# Designing a minibinder for a bacterial cupin

The target is a bacterial cupin type-1 domain-containing protein.

Target sequence: MEATGDVIREVPGLYQVIRFVPLRRTKSVAFDWLPLREIGRIDAIDRVMHGPGAFSPGSVGEVERPWYMHPHQDDHLLVLHGTRHVEIYTAAHGRIERFIAEPDRIEMNGELLYDGPAVLVWPRGVFHRIISGESGSASVNLATHHEGFDIRTNFNVYDLDPATGRFECIREGHLDQGGLT

Starting binder: HRDDERAYFREVRRLMRELLESLEQGKSIGDSEAFKRLVKAARKSPNPLYQQLAALLIAVARGPRSMSPEEIKQILERLLAALEREFEDDDD

Co-folded model of the target and the binder:
Amino acid sequence: MEATGDVIREVPGLYQVIRFVPLRRTKSVAFDWLPLREIGRIDAIDRVMHGPGAFSPGSVGEVERPWYMHPHQDDHLLVLHGTRHVEIYTAAHGRIERFIAEPDRIEMNGELLYDGPAVLVWPRGVFHRIISGESGSASVNLATHHEGFDIRTNFNVYDLDPATGRFECIREGHLDQGGLT
Amino acid sequence: HRDDERAYFREVRRLMRELLESLEQGKSIGDSEAFKRLVKAARKSPNPLYQQLAALLIAVARGPRSMSPEEIKQILERLLAALEREFEDDDD
């Protein structure tokens, strides 16, 4: 699959990597930008802070490394500090893809994709899970909400077997959303 | 109800098979009536497999440098197999 323009890499139904374009450079100051037509409508901005080595989602019972899946949300991940190890999966693609996203670098499966700032995008239905590096990480997620979006279930947690694609919801998202009660 | 889920699955399966036939015949995927109905049917379900199907079909419809017809067929076949494992009743 070949990307065009500012889209560095794309696999339909699984992910896009979209670079920021250098805009302005002065002493000790750098501006990079991403025109919204490249990522479409954004309905929410999530500020996501991870401590060192954090798992997201966290363990549920005996399932140490479970997964998120948003049935009605697309994610656009921008890492501003630290290192974020992102794994994504769909039954359609049948294997885990592994990204390392940092403020000025993004790799996939050990290959450098772009030596600069980029957004990692995955659409609705994609299973994903994250571990942060030793310094933790900070990110902004630019979320697109689709018809049917429900904040109570958007962060449901799944047990997933990548070898077979079998999955089970093992925790409803709202149970960890005490601020909404 | 489980009977309603099986009925819904059977309709989605029928549409997926129709789309796969169209691809084998070399027809444009974006103009297929089955394609349009699948996108509509899948997009509201909270089931991950239906959402993966919807995301794939929507991305293919946008068209730039998309997968070959054969790659699309293989992915659709994997999704169909996953749906069959999820929803088909294997009683006896």

All structures and binding outcomes here come from computation rather than measurement.

## N47I and R85K

Binder N47 grazes target F167, while binder R85 hydrogen-bonds to the backbone of target T164. Is N47I with R85K predicted to improve on the starting design, our first reference?

No, it is a large step backward, and the reference stays. The design finds no reliable placement on the target, so contacts cannot tell us which mutation is responsible.

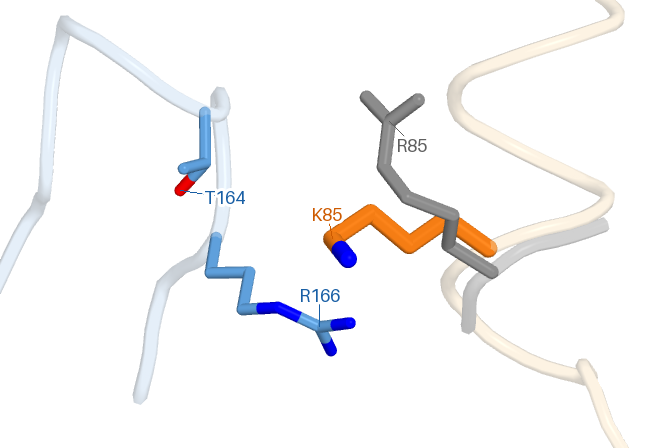
R85K overlaid on the earlier pose near target T164 and R166, with the old side chain gray, the new one orange and target residues blue. Each close-up shows one of several predicted models, with close polar atoms joined by dashes; only those that persist from model to model count as bonds in the text.

## K44I and A54V

Binder K44 forms a salt bridge with target E147 and a backbone hydrogen bond to target H72; binder A54 has no lasting contact. Do K44I and A54V make the binder stick better?

Yes, predicted binding improves, and this becomes the reference. I44 keeps the backbone bond and still lies against E147, while V54 reaches target R124. Added packing may outweigh the lost salt bridges, including one from binder R65 to target E2.

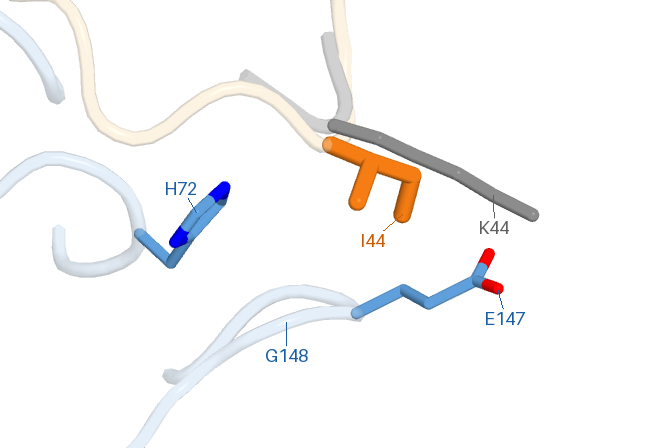
K44I beside target H72, E147 and G148.

## P46V, P48D, A55G and E86D

Binder P46 rests on target P71, P48 on target M69, F127 and F167, A55 on target P123, and E86 on target F167. P46V, P48D, A55G and E86D: keep or toss?

Toss; predicted binding is far worse. No dependable pose emerges. Pushing charged aspartate into a hydrophobic patch is a plausible cause, though any of the four could contribute.

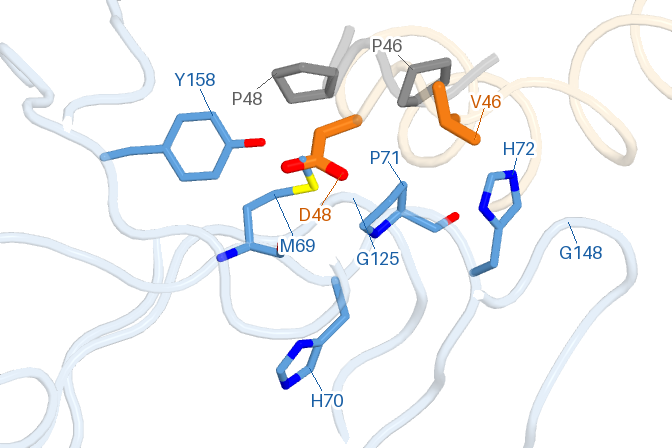
P48D and P46V overlaid on the earlier pose near target M69, P71 and H72.

## A42V and R43K

Binder A42 has no regular partner; binder R43 makes backbone hydrogen bonds to target H72 and R124 and a salt bridge with target E147. Is A42V with R43K an improvement or a regression?

A predicted improvement, and our new reference. K43 keeps those interactions, and V42 makes none. Binder S45 and S66 gain hydrogen bonds to target H72 and E10, respectively, so the loops may sit more favorably, although binder P46 packs less on target P71.

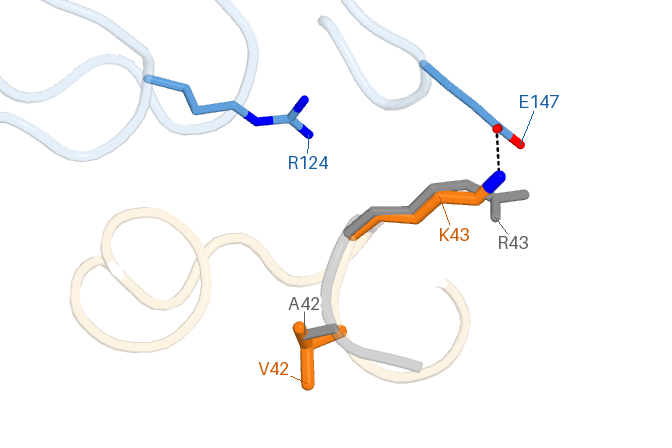
R43K and A42V with target R124 and E147.

## A59L and R65K

Binder A59 sits against target P12, and binder R65 now pairs with target E10. What would you expect from A59L and R65K?

Expect much weaker binding; the reference stands. L59 still meets P12, but K65 has no partner, and binder K43 loses its hydrogen bonds and salt bridge. The bulkier leucine may tilt the binder.

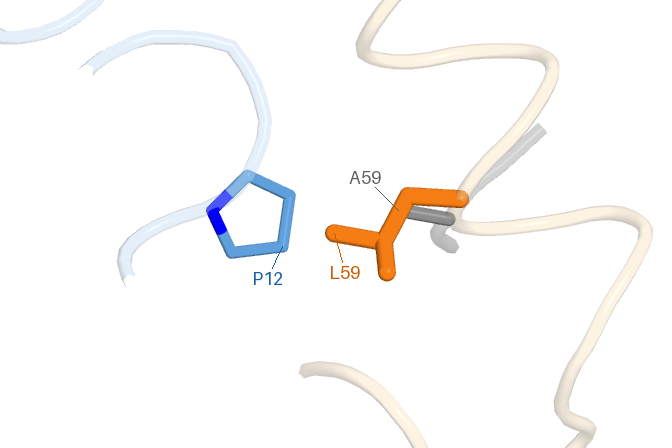
A59L at target P12, with the old binder overlaid on the new pose.

## R6M, S45E, P69N and I75A

Binder S45 makes a backbone hydrogen bond to target H72, and binder I75 brushes target A92; binder R6 and P69 lack stable contacts. Are R6M, S45E, P69N and I75A predicted to improve on the reference?

Yes, and all four carry forward. E45 retains the bond, and A75 settles onto A92. Binder V60, R85 and E86 pick up target P12, T164 and F167, respectively. Perhaps the small alanine lets helix 4 approach more closely, though its effect is not isolated.

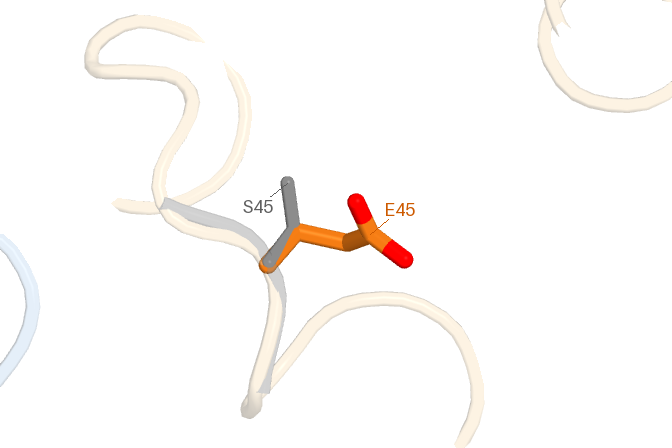
S45E, with no target residue near enough to draw.

## L49I and A75V

Binder L49 leans on target F167, and binder A75 on target A92. Do L49I and A75V tighten binding?

No, predicted binding falls sharply, and both are dropped. No trustworthy pose remains to inspect. Branching near the backbone may fit poorly at 49; bulk at 75 is a weaker explanation, since earlier designs accommodate isoleucine there.

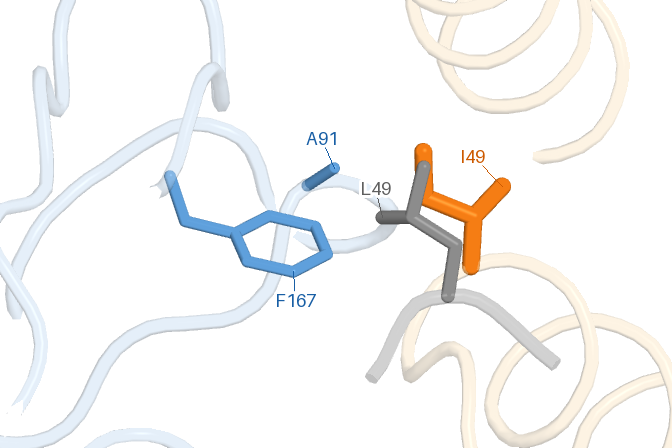
L49I with target A91 and F167.

## N47Y, S66L, R85S and E86L

Binder N47 skims target F167, while binder S66, R85 and E86 contact target M1, T164 and F167, respectively. N47Y, S66L, R85S and E86L: keep or toss?

Toss; modelled binding worsens greatly. The binder shifts, S85 bonds to the backbone of target F167, Y47 and L66 find no partners, and binder K43 lets go. The new placement apparently cannot repay those losses.

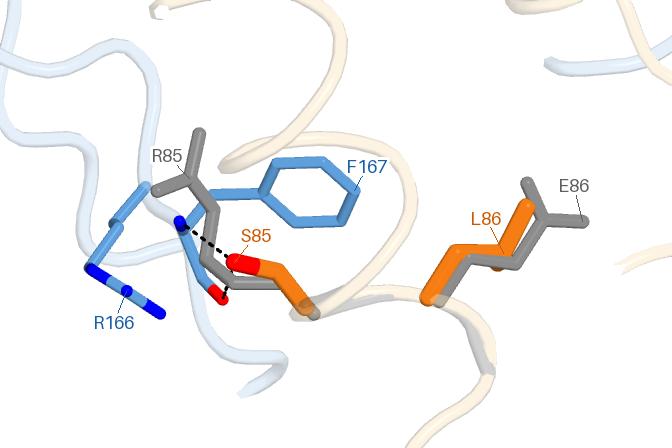
R85S and E86L near target R166 and F167, with the old binder overlaid on the new pose.

## K43R and P46S

Binder K43 holds target H72, R124 and E147; binder P46 lightly touches target M69, P71 and H72. Is K43R with P46S an improvement or a regression?

A large predicted regression, so the reference stays. S46 gains a hydrogen bond to H72, but R43 disengages, and binder I44 and E45 lose their bonds to H72. The new bond seems a poor trade for the loop's grip.

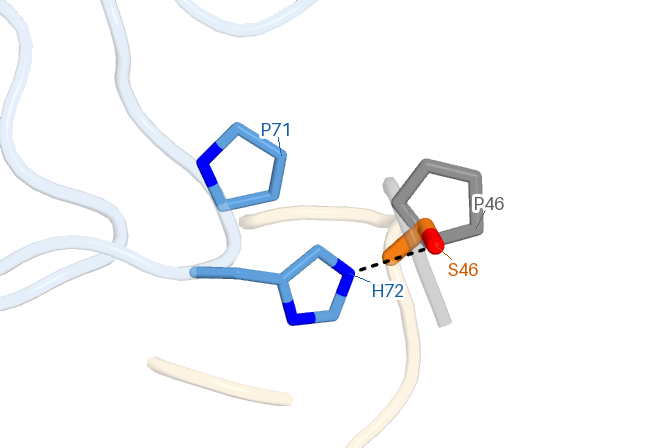
P46S beside target P71 and H72.

## K43R and A55G

Binder K43 again starts on target H72, R124 and E147, and binder A55 on target P123. What would you expect from K43R with A55G?

Expect far weaker binding; neither is kept. Binder residues 43 to 45 detach again, and G55 only grazes target G13. The repeat points toward arginine, though glycine also removes a packing methyl group.

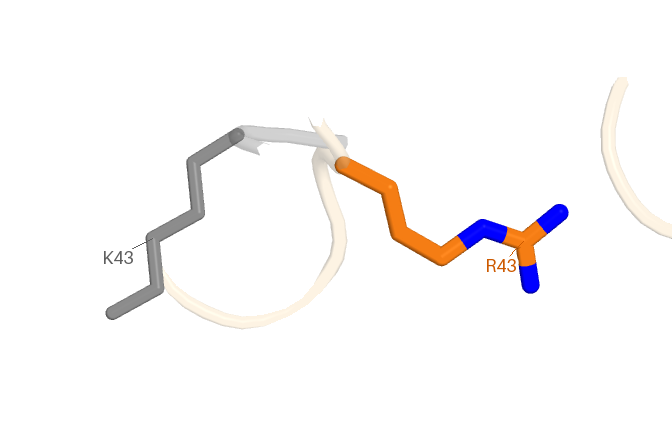
K43R, with the old binder overlaid on the new pose and no target residue close enough to draw.

## I58E and A59G

Binder I58 has no consistent contact, while binder A59 rests on target P12. Are I58E and A59G predicted to beat the reference?

No, they come out roughly equal, and the reference is unchanged. E58 brushes target R124, G59 loosens on P12, and binder A55 gains target G13. These small changes may cancel.

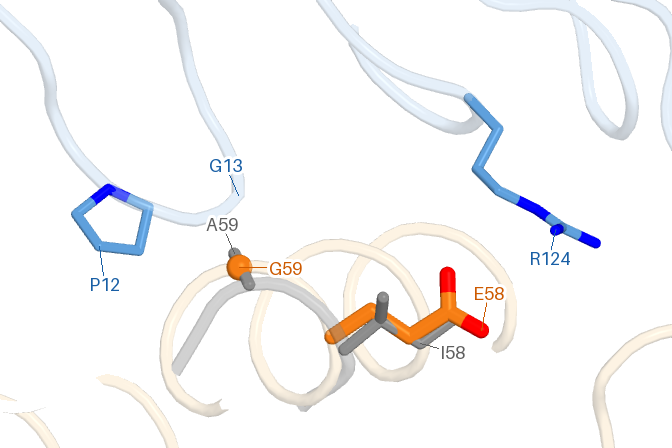
A59G and I58E with target P12, G13 and R124.

## K43R and I72V

Binder K43 ties its loop to target H72, R124 and E147; binder I72 has no steady partner. Do K43R and I72V make the binder stick better?

No, computed binding is much worse, and both are discarded. V72 adds no contact, and binder residues 43 to 45 release once more. Arginine is the common suspect, yet it makes these contacts in the starting design, so any penalty probably depends on mutations acquired since.

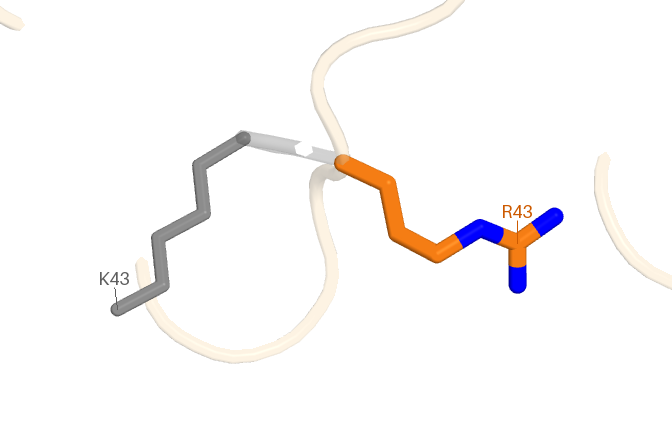
K43R, with the old binder superimposed on the new pose and no target residue in drawing range.

## L49M and L79A

Binder L49 lies against target F167, and binder L79 against target A92. L49M and L79A: keep or toss?

Toss; predicted binding worsens. M49 moves to target A91, and A79 scarcely reaches A92. Binder A82 gains contacts, but binder E45, V60 and A75 lose theirs. The leucines likely fit these surfaces better.

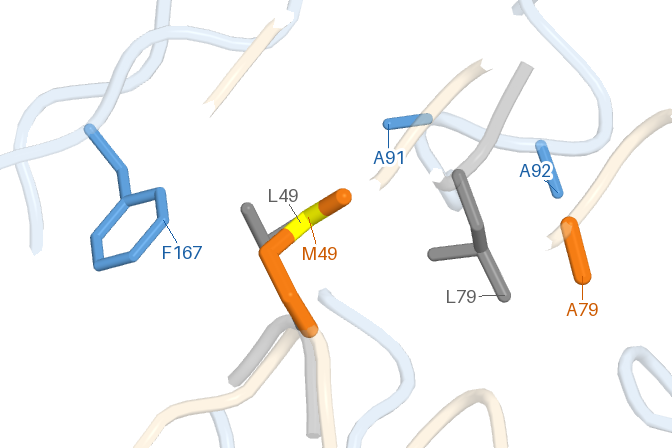
L49M and L79A with target A91, A92 and F167.

## I58E and E84K

Neither I58 nor E84 of the binder consistently touches the target. Is I58E with E84K an improvement or a regression?

Neither; it is predicted to perform on par, so the reference remains. E58 skims target R124, K84 stays free, and binder V60 leaves target P12. Glutamate near arginine apparently does not guarantee a salt bridge.

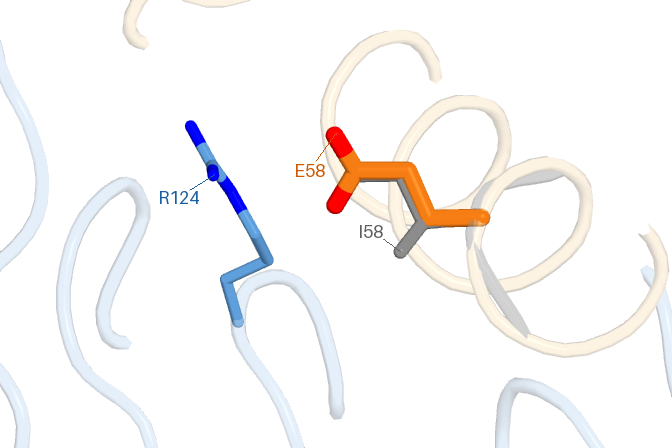
I58E beside target R124.

## E45K, M67H, R78L and E86T

Binder E45 bonds to target H72, M67 touches target P12, and E86 touches target F167. Binder R78 lies along target A92 and H93, hydrogen-bonding to the A92 backbone. What would you expect from E45K, M67H, R78L and E86T?

Expect weaker binding; the reference holds. H67 and L78 still pack, but leucine's side chain cannot hydrogen-bond, K45 barely reaches H72, and T86 loses contact. A restored salt bridge between binder R65 and target E10 seems insufficient compensation.

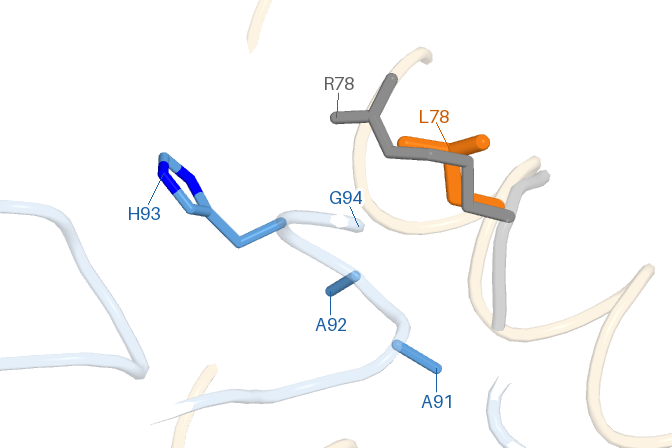
R78L with target A91, A92, H93 and G94.

## What this target wants

The best design combines R6M, A42V, R43K, K44I, S45E, A54V, P69N and I75A. It has a confidently modelled interface and is predicted to bind far better than the start.

Final binder: HRDDEMAYFREVRRLMRELLESLEQGKSIGDSEAFKRLVKAVKIEPNPLYQQLVALLIAVARGPRSMSNEEIKQALERLLAALEREFEDDDD

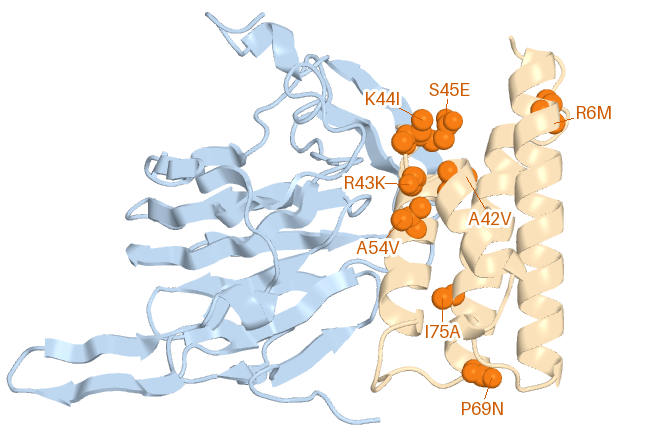
The final complex, with the target pale blue, the binder pale orange and side chains that differ from the start as orange spheres.

The predictions favor a binder loop at 43 to 45 that makes backbone hydrogen bonds with target H72 and R124, with K43 pairing with target E147. Every design that loses these K43 contacts fares far worse.

On helix 3, they favor compact nonpolar packing: P48 and L49 at the hydrophobic patch around target F167, V54 on target R124, A55 on target P123, and A59 and V60 on target P12. Binder Q51 and Q52 add hydrogen bonds to target R124, A91 and G125, though neither is varied.

On helix 4, they favor small A75 and larger L79 against target A92, E86 against target F167, and long hydrogen-bond donors, R78 and R85, reaching the target backbone.

They argue against restoring arginine at binder position 43 in this background, adding charge at 48 or bulk at 59, placing glycine at 55, and replacing L49. Each warning remains an inference, because every design changes several residues together.